A methionine, around which side chains from several binder strands gather, marks this site on N-acetyltransferase YodP from Bacillales. The binder is an 83-residue minibinder. All structures and binding outcomes here come from computer prediction, not measurement.

Target: MLRLPYRINKEVLPHGYTVRAACVADAAALAQLYGAVFQTYPTPMNESAYIRKVMEGGTIFYVAENAGRIVSAASAEVNRTYHNAEMTDCATYPEHRQYGLMRHLIRALEEDLRHHHLYCVYSLARSLSFGMNAVFHQLGYTYSGRMANNCNIYDKLEDMSLWVKDISAPVL

Starting design: MRKEDLFIIVRRFRRRGEEGIYYYIFARRLSPNSAVAEVEIKEANGEISRVPSENIKVSLKGKELHISLKLDGVPQEITLPLR

Backbone model:
Amino acid sequence: MLRLPYRINKEVLPHGYTVRAACVADAAALAQLYGAVFQTYPTPMNESAYIRKVMEGGTIFYVAENAGRIVSAASAEVNRTYHNAEMTDCATYPEHRQYGLMRHLIRALEEDLRHHHLYCVYSLARSLSFGMNAVFHQLGYTYSGRMANNCNIYDKLEDMSLWVKDISAPVL
Amino acid sequence: MRKEDLFIIVRRFRRRGEEGIYYYIFARRLSPNSAVAEVEIKEANGEISRVPSENIKVSLKGKELHISLKLDGVPQEITLPLR
């Protein structure tokens, strides 16, 4: 689909992008993405060994590719004991933002997770990140509250907005 | 655990490199008009404690369970979409 520079249809994956599940071979590219996007992060997502470890532990990653390169990613940390997953580790290279990639990634993760016998998914997004909060709102998450001073991401403690979605029922 | 139960694990990271604080938040519908919430806290040093039930106020409005408590001395309002 051809797009004008100032009019983007975010309901359709933009031309030149593909979305897929990641595998352990992607760990180095993922670490590069997280290291470039986040100067500070609670976990060492800038290390490929760590990413491989969390993948082996059951964390699912989806990526968007452009011209053979991973340019956006999100993950779901699955907890089989409590039948939930945290949608997290959302990153996009700056020049690839504003195309709705993250909405497509979260939607793809949800579709995958419906095969995992889960009851809910949830996410914490920086309260000041209009883009990420808009993604969860658009995808039907319930705004569940603001967790004050919840995370130190950019060398300050930030409020995080909690989003929760029931995924136990089939999508019709 | 039941399909209609909700369990979320909120990690709180105060400073880079420090162990997180974990809030284990559980909610269960007991009847059309009542629900319960339980909250446990795992501190950075690994100690686990339960928030006393008398310190958790809940109000159920249809599918919305409204939970009020203090976490780390701060009033928190949480709304969960309970089935």

The binder's first strand runs past target Tyr82, Tyr122 and Met147 to Asn150 and Asn152, while its seventh pairs with the backbone of target Ser144. Every substitution is in the binder and is made on the parent, the best design so far.

## Design 1

In p.Arg14Asn/p.Gln76Tyr, the old arginine grazes target Asn152 and Leu157, and the glutamine rests on target Met147. This variant's predicted binding is far weaker than the parent's. Tyr76 contacts target Met147 and Ala148, but binder Phe13 loses a backbone hydrogen bond and binder Arg16 its salt bridge. Shortening residue 14 may unsettle that loop, though the tyrosine could also be responsible.

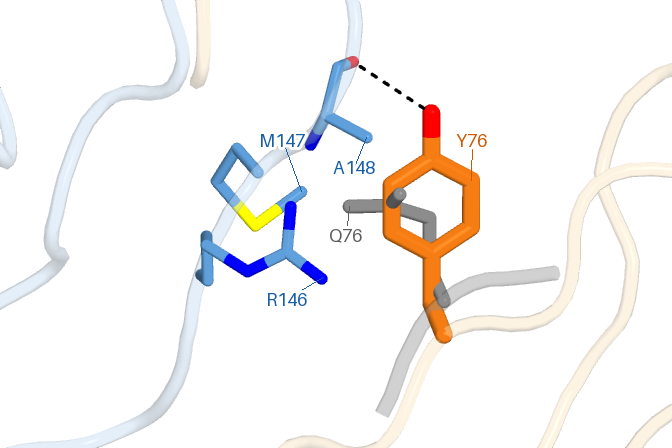
p.Gln76Tyr beside target Arg146, Met147 and Ala148, with the old side chain gray, the new orange and the target blue. Dashes in these pictures mark polar contacts in a single prediction; the text follows the consensus of the predictions, so the two can differ.

## Design 2

Of the residues replaced in p.Lys3Arg/p.Leu30Lys/p.Ile56Met, only Lys3 has a steady contact, with target Tyr119. The substitutions reduce predicted binding. The binder docks differently, with Arg3 hydrogen-bonding to the target Tyr82 backbone and Lys30 brushing target Asp166. Putting a charge in place of a strand leucine may contribute.

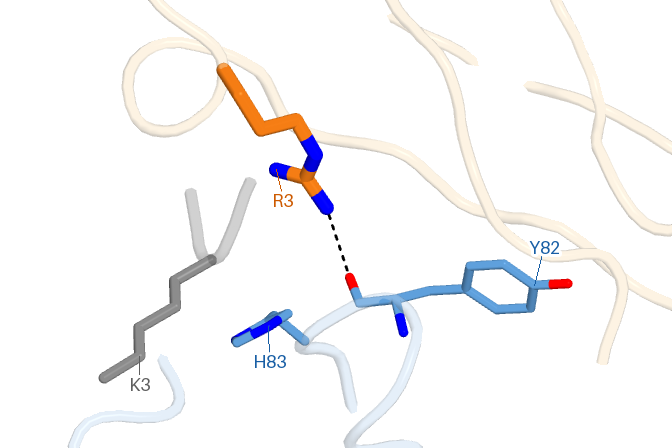
p.Lys3Arg near target Tyr82 and His83, with the old binder overlaid on the new pose.

## Design 3

The pair p.Arg15Ser/p.Leu80Gln replaces an arginine grazing target Asn152 and a leucine grazing target Ser144 and Val164. Against the parent, it likely loses on binding by a wide margin. No reliable pose emerges. Such light contacts do not explain this; the leucine may support the binder's own fold.

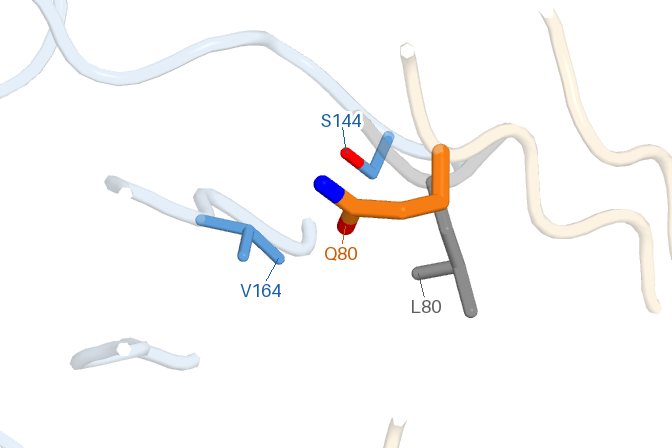
p.Leu80Gln with target Ser144 and Val164.

## Design 4

In p.Lys3Val/p.Phe7Leu/p.Arg11Leu, the original Lys3 contacts target Tyr119, Phe7 lies against target Tyr82 with a backbone bond to Asn84, and Arg11 makes a backbone bond to target Asn150. Modelled binding is much weaker than the parent's. The binder finds no dependable placement, perhaps because aliphatic side chains suit this partly polar surface poorly.

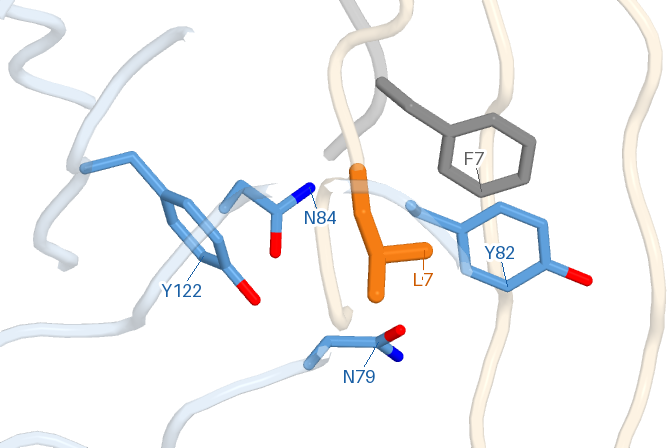
p.Phe7Leu among target Asn79, Tyr82, Asn84 and Tyr122.

## Design 5

Next, p.Glu77Thr/p.Pro81Tyr/p.Arg83Thr alters the binder's tail. Glu77 skims target residues 144–146, Pro81 sits on target Thr142 and Val164, and Arg83 bonds to target Asp166 and Ser168. The substitutions sharply reduce predicted binding. In a different pose, Tyr81 lies along target residues 143–145 and Thr83 holds nothing. Losing both the compact proline and the salt bridge plausibly frees the tail.

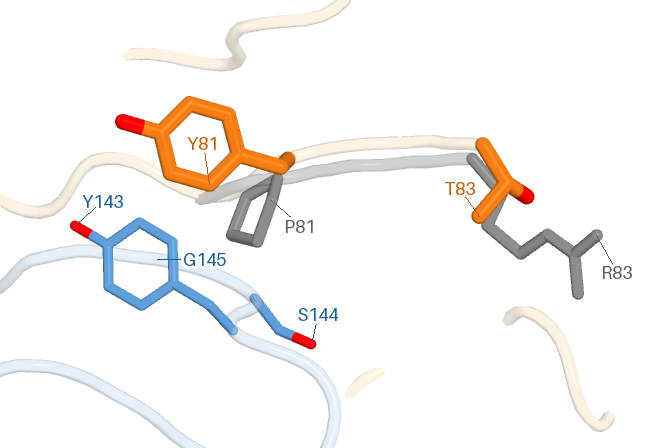
p.Pro81Tyr/p.Arg83Thr with target Tyr143, Ser144 and Gly145, the old binder overlaid on the new pose.

## Design 6

In p.Glu19Asp/p.Tyr23Met/p.Ala37Leu, only the outgoing tyrosine steadily touches the target, at Met147. The variant is expected to lose heavily to the parent. Its placement is uncertain, and one contact hardly explains that; the larger Leu37 might crowd the binder's fold.

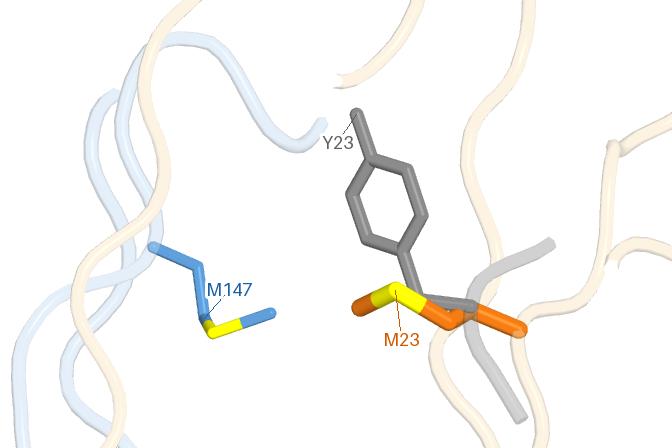
p.Tyr23Met beside target Met147.

## Design 7

The set p.Phe7Trp/p.Arg11Lys/p.Arg12Asn replaces the ring against target Tyr82 and the arginines bonded to target Asn150 and Asn149, respectively. Predicted binding is far below the parent's. No trustworthy pose results. Tryptophan may be too bulky, or asparagine too short to reach the target Asn149 backbone.

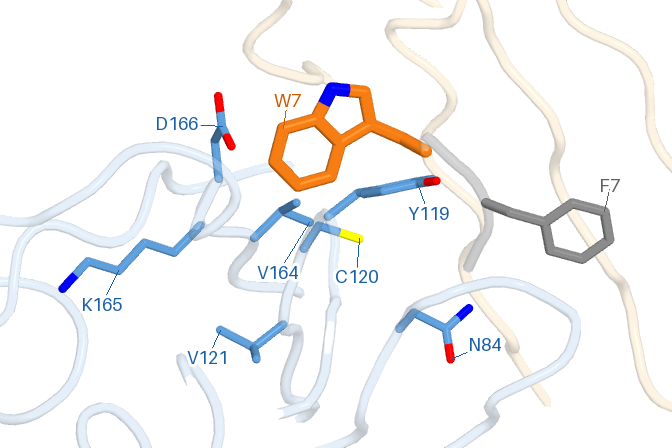
p.Phe7Trp, overlaid on the earlier pose, with target Asn84, Tyr119, Cys120, Val121, Val164, Lys165 and Asp166.

## Design 8

With p.Lys3Ile/p.Arg16Gly/p.Pro52Ser, the residues replaced are the lysine on target Tyr119, an arginine touching target Thr40 and salt-bridging Asp155, and a proline with no steady contact. Computed binding drops steeply. The pose shifts, Ile3 holds nothing, Gly16 only grazes target Asn152, and binder Met1 and Phe7 leave target Tyr82. Removing the charge pair probably loosens one end of the interface.

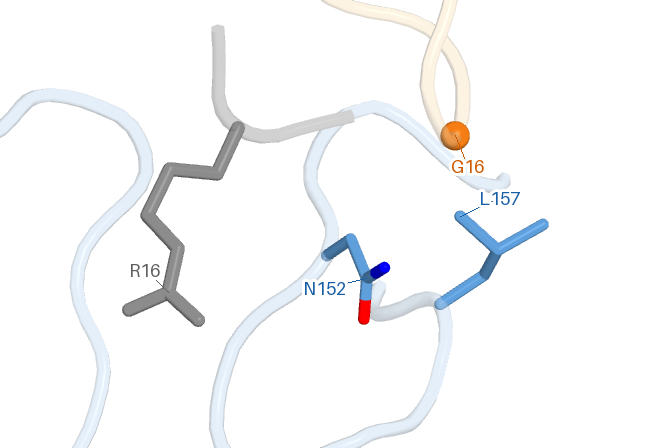
p.Arg16Gly with target Asn152 and Leu157, the old binder overlaid on the new pose.

## Design 9

In p.Val10Pro/p.Phe13Arg/p.Thr79Ile, the original Val10 contacts target Leu124 and Met147. Phe13 rests on target Pro42 and Cys151 and pairs with the Asn150 and Asn152 backbone, while Thr79 pairs with target Ser144. The variant likely loses badly on binding. It has no convincing pose. Proline lacks a backbone hydrogen donor and may break the strand, while arginine brings charge to a nonpolar contact.

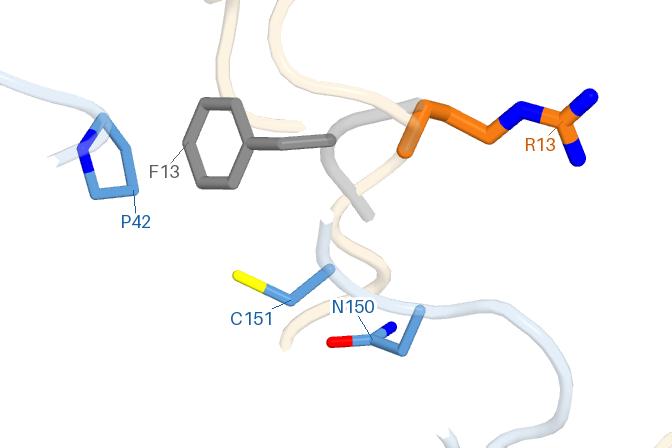
p.Phe13Arg with target Pro42, Asn150 and Cys151.

## Design 10

The set p.Val10Leu/p.Phe13Tyr/p.Pro52Ser revisits the valine on target Leu124 and Met147, the ring on target Pro42 and Cys151, and the noncontacting proline. Its modelled binding is much weaker than the parent's. Leu10 keeps its partners and adds target Leu162, but Tyr13 loses the ring contacts and the backbone bond to target Asn150. The binder Arg16 salt bridge also goes. The added hydroxyl may not fit.

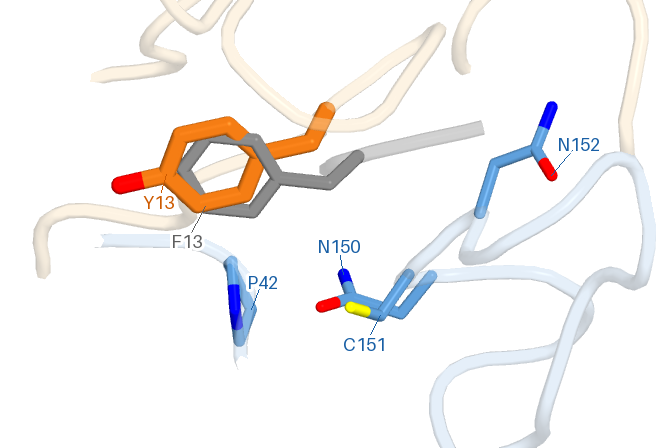
p.Phe13Tyr with target Pro42, Asn150, Cys151 and Asn152.

## Design 11

The pair p.Val10Ala/p.Glu77Ser shortens the valine on target Leu124 and Met147 and the glutamate skimming target residues 144–146. It greatly reduces predicted binding. Ser77 keeps the light contacts, whereas Ala10 has no steady partner, and binder Met1 and Phe7 leave target Tyr82. Alanine seems too small for this hydrophobic patch.

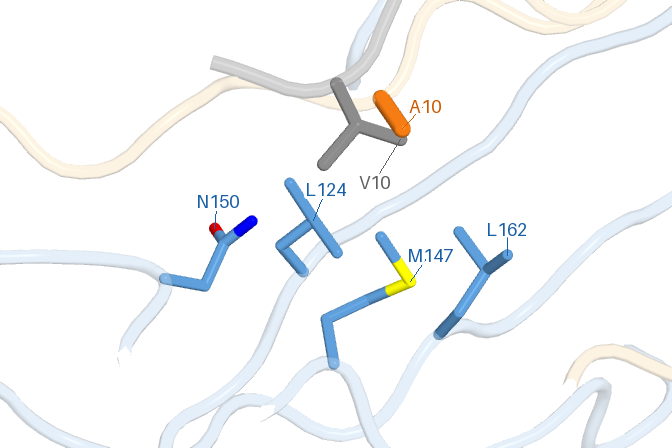
p.Val10Ala with target Leu124, Met147, Asn150 and Leu162.

## Design 12

In p.Phe7Asn/p.Arg12Val, the old phenylalanine engages target Tyr82 and Asn84, and the arginine engages target Asn149 and Asn150. The variant is expected to fall well behind the parent. Both new residues only brush the target, and binder Phe13 loses its hold on target Cys151 and Asn152. Valine cannot replace the arginine's side-chain hydrogen bond, which may weaken the neighboring pairing.

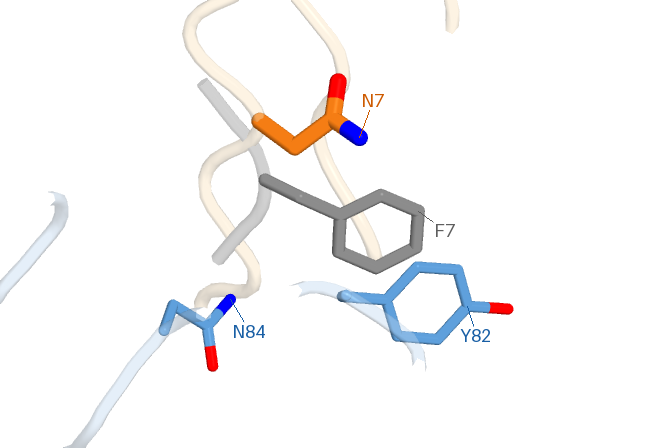
p.Phe7Asn with target Tyr82 and Asn84.

## Design 13

The pair p.Arg14Lys/p.Thr79Gln replaces the arginine grazing target Asn152 and Leu157 and the threonine paired with target Ser144. Predicted binding is stronger than the parent's, and both substitutions carry forward. Lys14 makes a backbone bond to target Asn152, Gln79 keeps the Ser144 pairing, and binder Tyr24 reaches target Tyr82. The binder seems to seat more closely, though neither substitution is tested alone.

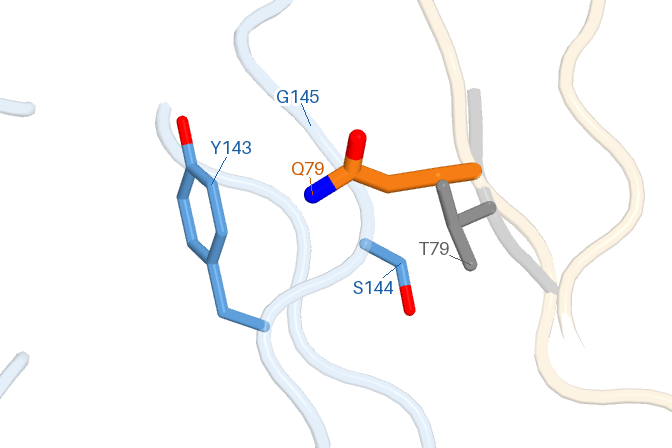
p.Thr79Gln along target Tyr143, Ser144 and Gly145.

## Design 14

In p.Asp5Gly/p.Arg83Tyr, the aspartate has no steady contact, while the arginine bonds to target Asp166 and Ser168. Computed binding falls sharply. Tyr83 touches target Asp166 without either bond, Gly5 grazes target Tyr119, and binder Met1 loses its contacts. As with threonine earlier, a neutral residue 83 probably sacrifices a useful charge pair, though glycine may also loosen the amino terminus.

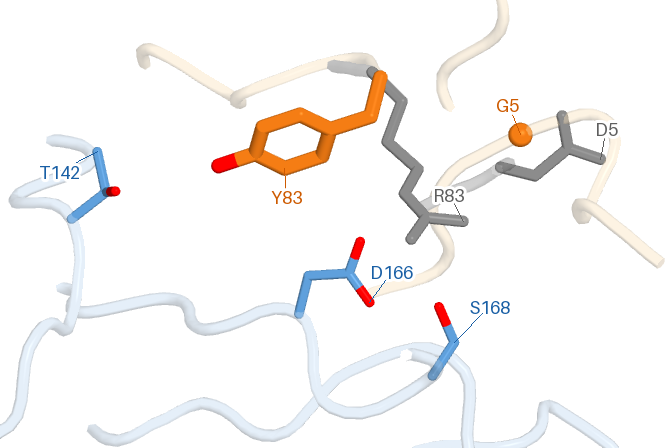
p.Asp5Gly/p.Arg83Tyr with target Thr142, Asp166 and Ser168.

## Design 15

The set p.Met1Arg/p.Phe7Asn/p.Lys14Arg replaces the methionine on target Tyr82 and Tyr119, the ring on target Tyr82, and the lysine bonded to target Asn152. It likely wins on binding and becomes the parent. Arg1 contacts target Tyr82 and makes a backbone bond to His83. Asn7 keeps the old contacts and adds a hydrogen bond to the target Tyr82 backbone, while the restored Arg14 retains the Asn152 bond. Polar groups appear to suit this loop. Asn7 also appears in design 12, so either its benefit depends on context or Val12 drives that loss.

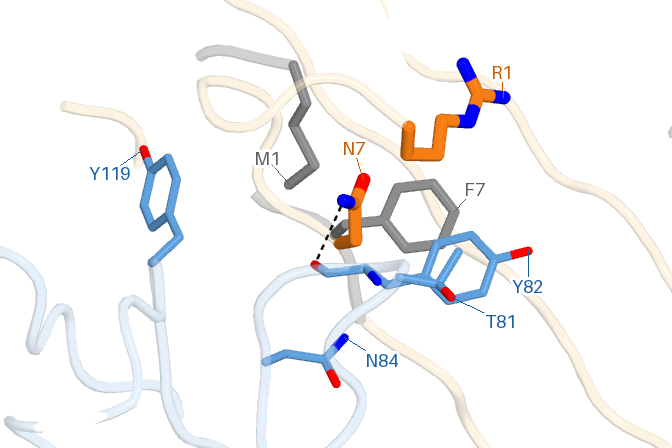
p.Met1Arg/p.Phe7Asn with target Thr81, Tyr82, Asn84 and Tyr119.

## Design 16

In p.Arg1Tyr/p.Arg2Gln/p.Val74Met, the outgoing Arg1 engages target Tyr82 and His83, Arg2 grazes target His83, and Val74 grazes target Ala148. This variant's predicted binding is far weaker than the parent's. No reliable pose remains. Losing the terminal arginines may matter, but the contacts do not settle the cause.

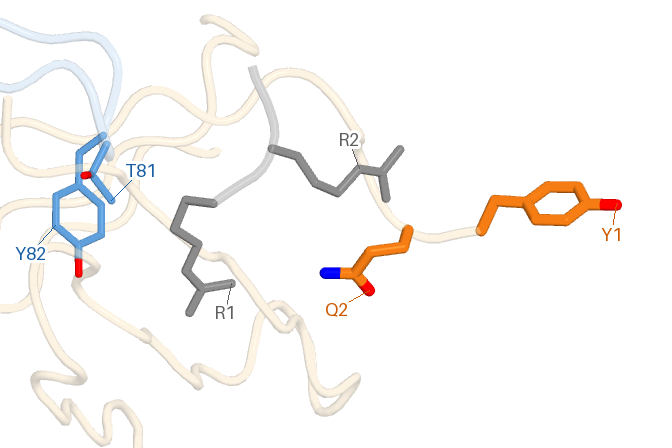
p.Arg1Tyr/p.Arg2Gln, overlaid on the earlier pose, with target Thr81 and Tyr82.

## What the target wants

Design 15 is the best overall, with a confidently modelled interface and stronger predicted binding than the start, from which it differs by p.Met1Arg/p.Phe7Asn/p.Thr79Gln.

Final design: RRKEDLNIIVRRFRRRGEEGIYYYIFARRLSPNSAVAEVEIKEANGEISRVPSENIKVSLKGKELHISLKLDGVPQEIQLPLR

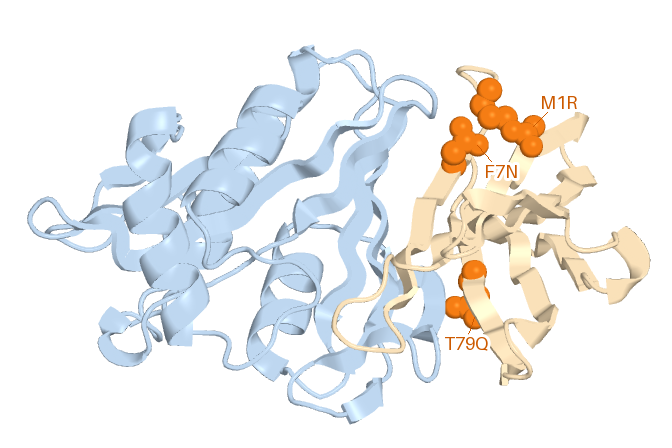
The final complex, with the target pale blue, the binder pale orange and side chains that differ from the start as orange spheres.

The predictions favor backbone pairing with target Ser144, Asn150 and Asn152 around a hydrophobic center. That center uses binder Ile8 on target Tyr122 and Leu162, and binder Val10 on target Leu124 and Met147. Binder Phe13 on target Pro42 and Cys151, and binder Pro81 on target Thr142 and Val164, flank it.

At the margins, the models favor polar side chains. Binder arginines 11, 16 and 83 pair with target Glu77, Asp155 and Asp166, and Arg12 bonds to the target Asn149 backbone. Binder Arg1 and Asn7 suit the target Tyr82 loop together, and Gln79 adds a bond to the target Gly145 backbone.

The predictions argue against alanine or proline at binder position 10, replacing Phe13, and removing the charge at 12, 16 or 83. Since every design combines substitutions, these single-position preferences remain inferences.